Designing a minibinder against an OmpA-like domain-containing protein

The target is an OmpA-like domain-containing protein from Gammaproteobacteria.

Target sequence: MKYLFLLILIFSISVFAKESSPWSNIKVIQSYPDYGGGDVILTLDSSSSICKGFWLKKDSPGQETTFSMLLSAYHSKTKIKVWGHTDDSSKWPGSVKHFCRIYTVAYL

Starting binder sequence: SEEEEAREVGEAKRKMLTAIATMRRMFPDDPEAPRLLNELERMVRRADNTGTANKAIYKTRKIGLKLIASDIKRKAAQ

Here is the predicted structure of the unmutated complex.
Amino acid sequence: MKYLFLLILIFSISVFAKESSPWSNIKVIQSYPDYGGGDVILTLDSSSSICKGFWLKKDSPGQETTFSMLLSAYHSKTKIKVWGHTDDSSKWPGSVKHFCRIYTVAYL
Amino acid sequence: SEEEEAREVGEAKRKMLTAIATMRRMFPDDPEAPRLLNELERMVRRADNTGTANKAIYKTRKIGLKLIASDIKRKAAQ
């Protein structure tokens, strides 16, 4: 009985399914015209704890808008914040490094 | 928002500290529990973002399972 109570207690603490980056400039933005149907990856000057980079899935409904924001931020050296999905199924399949699928991007 | 994330991290930390206190009470005879739980508590208190909070949550689960397994083994040897 006491073990079940402890197990419920420690497993009811939900992990965070998303992680935000520090406000940071884009270090690398790289386009793959064929892989994933047109995936884009990026890294930031300041890395997150889980997300070592981020990726934008080509078939995302907001892909064009999000890519435009990323490209503009890269050229204008605008700091951005990126939220990534941290689960393993959201990891970019093109690298062993943990690139998190983009949930959203914000300018300050 | 950053403020909302910080509030949620703080809530997770409070729950983990409660779990640590519970584990201290449940395993008074485990000679390794004080060391493991002190280390875990330091990790929990240092957590300040979603990533370090997640690491602390996973460690809390791992330590809890370890202490349960050790308690079962200790009682079986008596």

All structures and effects described here are a structural model's predictions, and none has been verified by measurement.

1. The edit I68V shortens a side chain in the binder's helix 3 that rests against Y3, L6 and L7 of the target helix. I68V versus the parent, here the starting design: equivalent in predicted binding. Valine reaches only Y3, so the two leucine contacts appear dispensable. The parent stays.

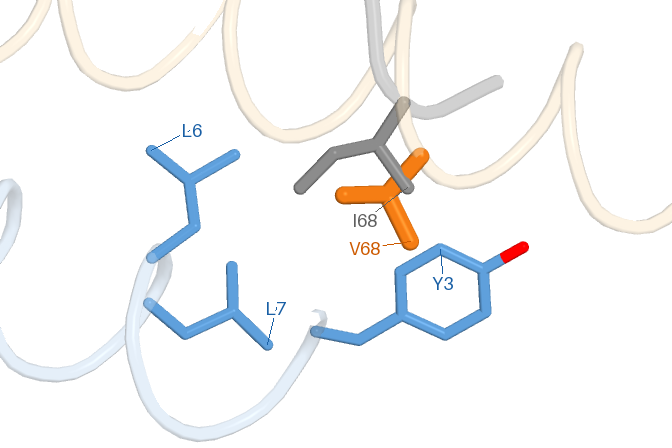
I68V beside target Y3, L6 and L7, with the old side chain in gray, the new one in orange and the target's residues in blue. These views use one predicted model apiece and draw its polar contacts as dashes; some don't hold up in repeat predictions, and the text doesn't count them.

2. Y58R and T60L alter two helix 3 residues that touch target V15 and I10, respectively. Binding-wise, the variant is predicted to be essentially unchanged. R58 leaves V15 to hydrogen-bond with target S49 and lie against target I50, while L60 keeps I10. Binder T50 also gains hydrogen bonds to target S20. The new polar contacts may merely offset the lost packing, and neither edit is kept.

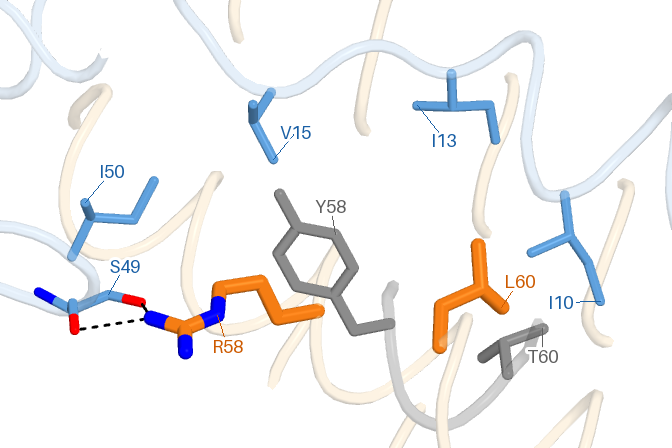
Y58R and T60L with target I10, I13, V15, S49 and I50.

3. T60L now comes alone, replacing the threonine that meets target I10. The edit seems not to matter for predicted binding. Leucine touches the same residue and finds no further partner, which may be why its greater hydrophobicity brings nothing. T60 stays.

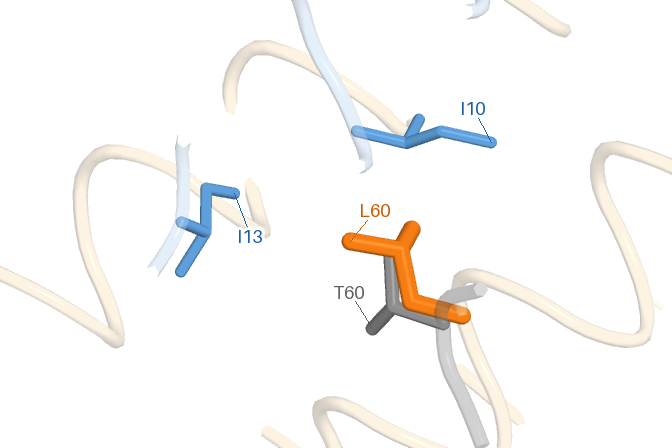
T60L with target I10 and I13.

4. T22E changes a helix 1 residue lying on target L9, and Y58F removes the hydroxyl from the ring on target V15. The variant's modelled grip on the target is about as tight as before. E22 touches both F5 and L9, F58 keeps V15, and binder R61 picks up target I10. The tyrosine hydroxyl appears unnecessary, but neither edit is adopted.

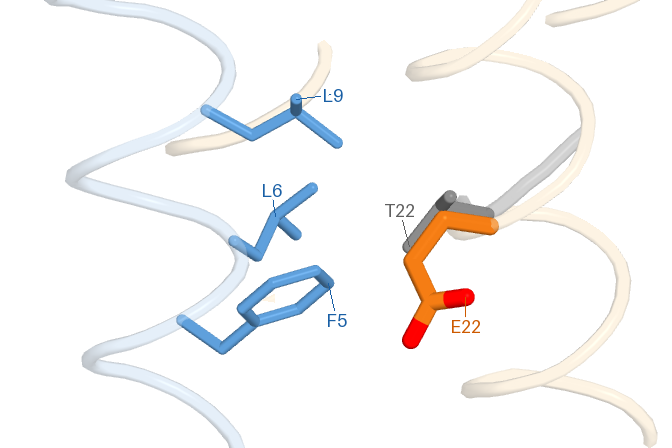
T22E with target F5, L6 and L9.

5. V9E puts an acid in helix 1, where valine sits against target F16. Relative to the parent, V9E strengthens the predicted association. E9 only grazes F16, while binder T50 gains target E19 and the backbone of binder G51 hydrogen-bonds to target S49. The glutamate's own contacts do not explain the gain, which may reflect a small shift in the pose. This variant becomes the parent.

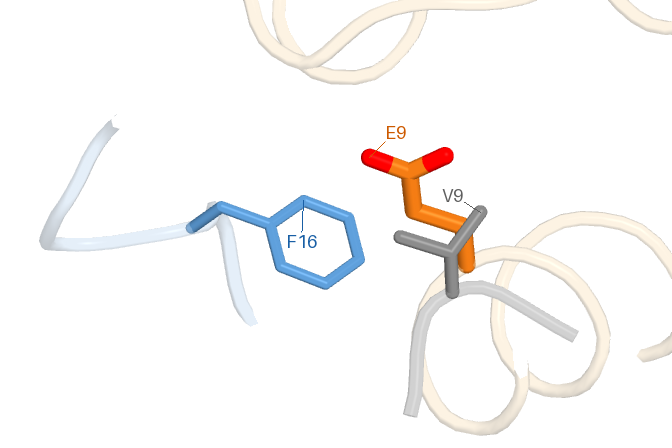
V9E with target F16.

6. N49Q lengthens a residue in the binder loop just before helix 3, where asparagine touches and hydrogen-bonds to target S49. In this variant, the computed bond with the target is far weaker than in the parent. Q49 holds no steady contact, binder T50 loses target F16 and E19, and binder G51 loses its hydrogen bond to S49. One extra methylene probably misplaces the amide and unsettles its neighbors. N49 stays.

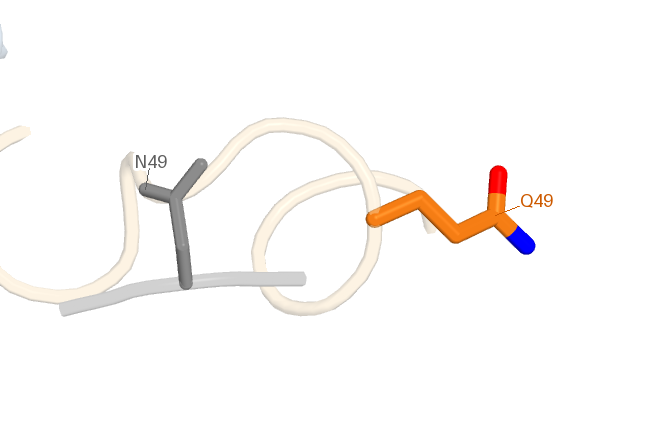
N49Q, with the old binder laid onto the new pose.

7. N54M replaces a helix 3 asparagine that contacts target V15 and F16 and hydrogen-bonds to the F16 backbone. N54M versus the parent: weaker in predicted binding. Methionine touches target F16 and I50 but loses V15 and the hydrogen bond, and binder T60 lets go of I10. Even a hydrophobic loop has a polar backbone, which likely needs the amide as a partner. The edit is dropped.

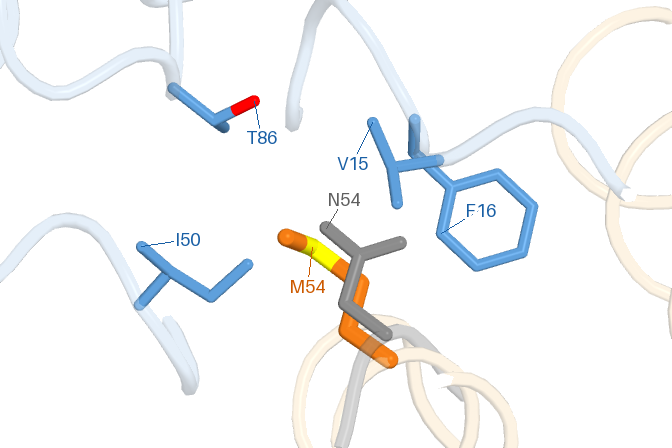
N54M with target V15, F16, I50 and T86.

8. G51N adds a side chain near the start of helix 3, where the glycine backbone hydrogen-bonds to target S49. Binding-wise, the variant is predicted to be impaired. N51 presses against target S49 and I50, and the hydrogen bond disappears. Glycine plausibly allows a close approach that a side chain obstructs, and it is retained.

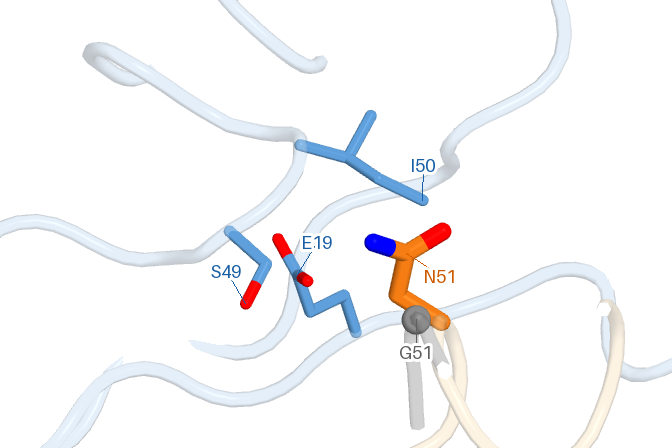
G51N with target E19, S49 and I50.

9. R61L swaps out a helix 3 arginine that lies along target I10 and F11 and hydrogen-bonds to the backbones of I10 and I13. The edit seems to hurt predicted binding severely. The model cannot place this variant reliably, so its contacts are unknown. A likely reason is that leucine cannot donate side-chain hydrogen bonds to the carbonyls exposed where the target helix ends. R61 stays.

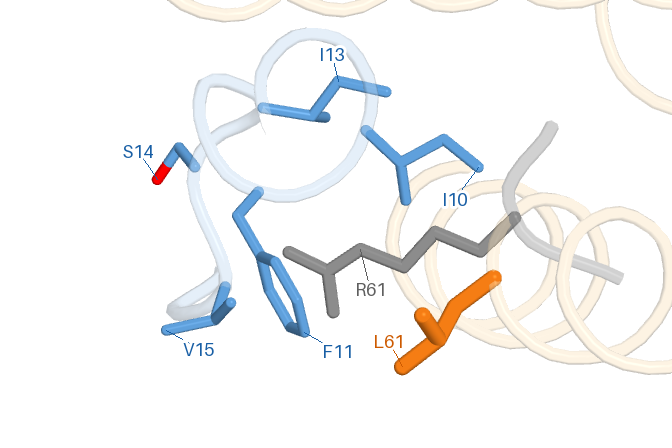
R61L with target I10, F11, I13, S14 and V15.

10. G64K and L65F enlarge adjacent helix 3 residues: a glycine that only brushes target L6 and I10, and a leucine on target F11. The variant's modelled grip is much looser than before. K64 meets L6, L7 and I10, but F65 has no stable partner. Binder R61 loses F11, I68 loses L7, and T22 moves from L9 to L6. Added bulk may push the helices out of register, though neither edit can be blamed alone. Both are discarded.

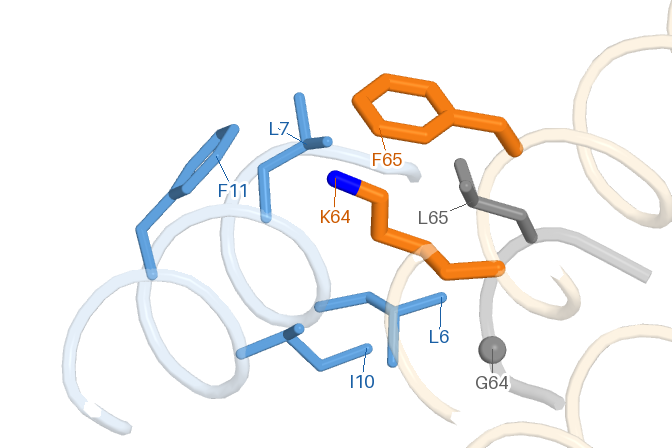
G64K and L65F with target L6, L7, I10 and F11.

11. I57V trims a helix 3 side chain that spans target I13, V15 and F16. Relative to the parent, I57V weakens the predicted association. Valine keeps I13 and V15 but falls short of F16, suggesting that isoleucine fills the space beside this loop better. I57 stays.

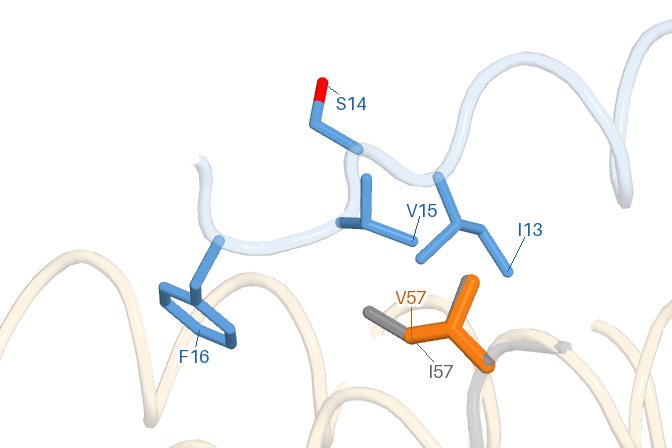
I57V with target I13, S14, V15 and F16.

12. E2M and M26E sit at opposite ends of helix 1. Binder E2 forms a salt bridge with target K81, and M26 lies against target K2, Y3 and L6. In this variant, the computed bond with the target is weaker than in the parent. M2 exchanges the salt bridge for contact with target W23 and W83. E26 retains only K2, adding a backbone hydrogen bond, and binder T50 trades target E19 for S20. Losing either the charge pair or the nonpolar packing could be responsible, and neither edit is kept.

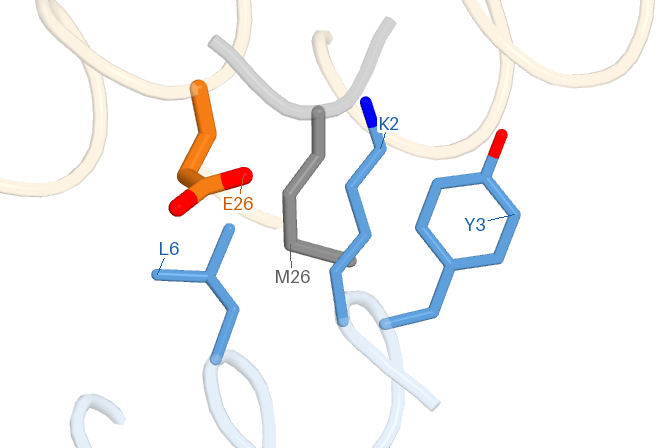
M26E with target K2, Y3 and L6.

13. Y58W enlarges the ring on target V15, while R61K replaces the arginine that touches target I10 and F11 and bonds to the I10 and I13 backbones. The pair versus the parent: equivalent in predicted binding. W58 keeps V15 and K61 reproduces the arginine's contacts, although binder T60 loses I10. Together with R61L, this suggests that position 61 needs a long, positively charged hydrogen-bond donor. The parent stays.

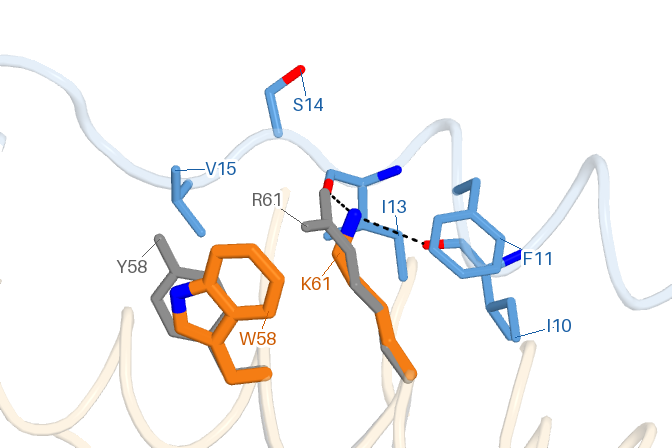
Y58W and R61K with target I10, F11, I13, S14 and V15.

14. T18I alters a helix 1 residue with no lasting target contact, and T50Y alters a helix 3 residue touching target F16, E19 and I50. Binding-wise, the variant is predicted to be improved. I18 still has no steady partner, whereas Y50 reaches target F16, K18 and W83. Binder E2 gains W23 and W83, and E4 hydrogen-bonds to Y103. Meanwhile binder M16 loses I13, G51 loses S49 and I57 loses F16, so those contacts are not indispensable. The ring plausibly links the target's loop to its strands, but no variant separates the two edits. Both enter the new parent.

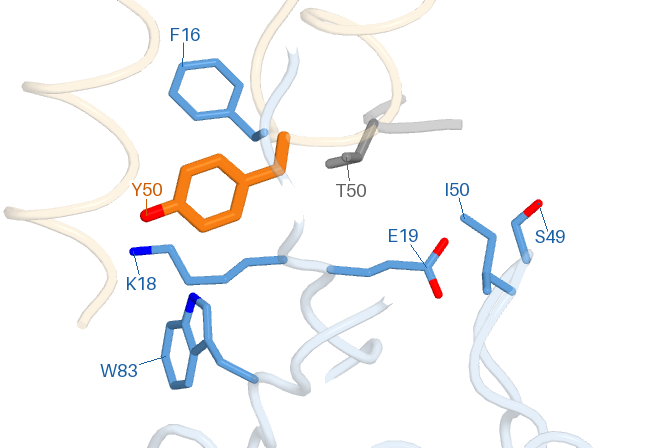
T50Y with target F16, K18, E19, S49, I50 and W83.

15. E9V restores the starting valine in place of the glutamate that skims target F16. The edit seems to help predicted binding. Valine also makes only marginal contact with F16, so the contacts offer no explanation. Since the opposite edit was favored earlier, the preference here may depend on the rest of the binder, which now carries I18 and Y50. This variant becomes the parent.

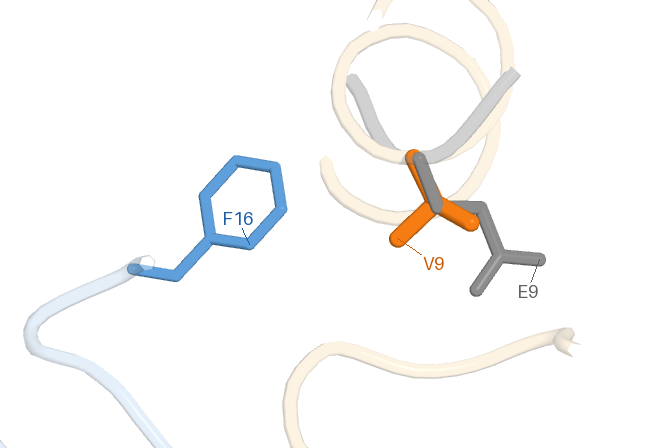
E9V with target F16.

16. A12S adds a hydroxyl to the helix 1 alanine facing target F16. The variant's modelled grip is no tighter or looser than before. Serine keeps the contact, probably because it is nearly as small. A12 stays.

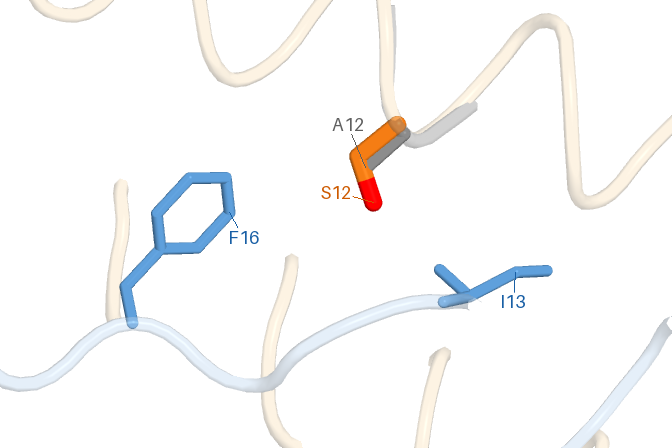
A12S with target I13 and F16.

17. I68L moves the branch point of the side chain that rests on target Y3, L6 and L7. Relative to the parent, I68L does not appreciably alter the predicted association. Leucine keeps Y3 and L7 but misses L6, and binder M26 loses Y3. As with valine, the site seems tolerant of different aliphatic shapes. I68 stays.

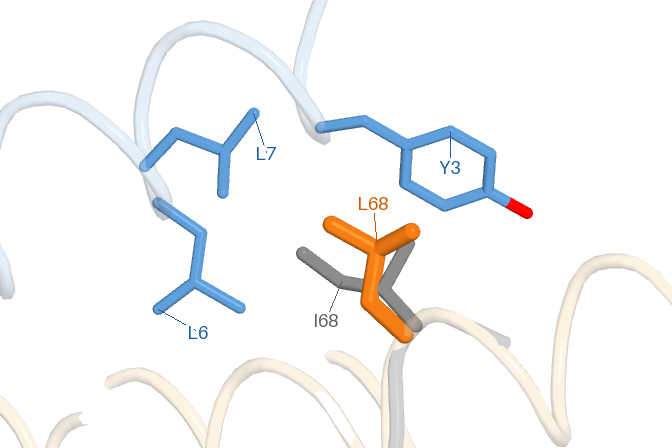
I68L with target Y3, L6 and L7.

The best design overall is variant 15, which differs from the start only by T18I and T50Y. It is predicted to bind far better than the starting design, and its interface is modelled with confidence.

Final binder sequence: SEEEEAREVGEAKRKMLIAIATMRRMFPDDPEAPRLLNELERMVRRADNYGTANKAIYKTRKIGLKLIASDIKRKAAQ

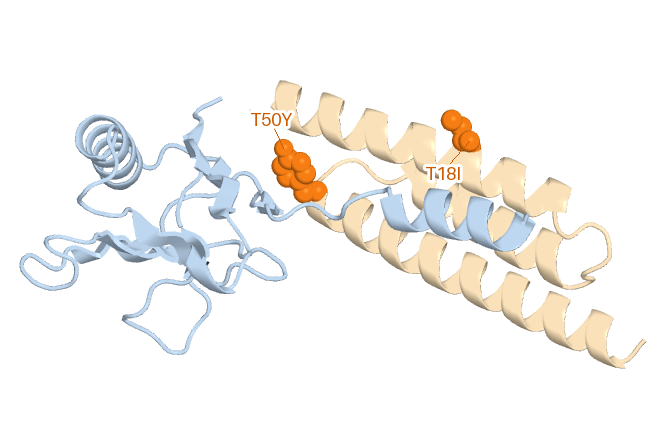
The final complex, with the target in pale blue, the binder in pale orange and the side chains that differ from the start as orange spheres.

The predictions favor a binder whose helices 1 and 3 cover the target's hydrophobic N-terminal helix and the loop from I13 to F16, with polar side chains placed to meet the exposed backbone. On the binder, that means arginine or lysine at 61 for the end of the target helix, asparagine at 54 for the F16 backbone, and isoleucine at 57 against the loop. Asparagine at 49 and glycine at 51 are preferred near target S49, at least before tyrosine arrives at 50. That tyrosine, tested only alongside I18, extends the interface toward target K18 and W83. Nearby, binder glutamates 2, 4 and 8 pair with target K81 and K18 in the final model.

Binder positions 12, 22, 58, 60 and 68 tolerate the replacements tried, and the preference at 9 appears to depend on context. The predictions argue against nonpolar side chains at 54 or 61, a longer one at 49, a shorter one at 57 and added bulk at 51. They also disfavor enlarging 64 and 65 together, or giving up both the acid at 2 and the methionine at 26.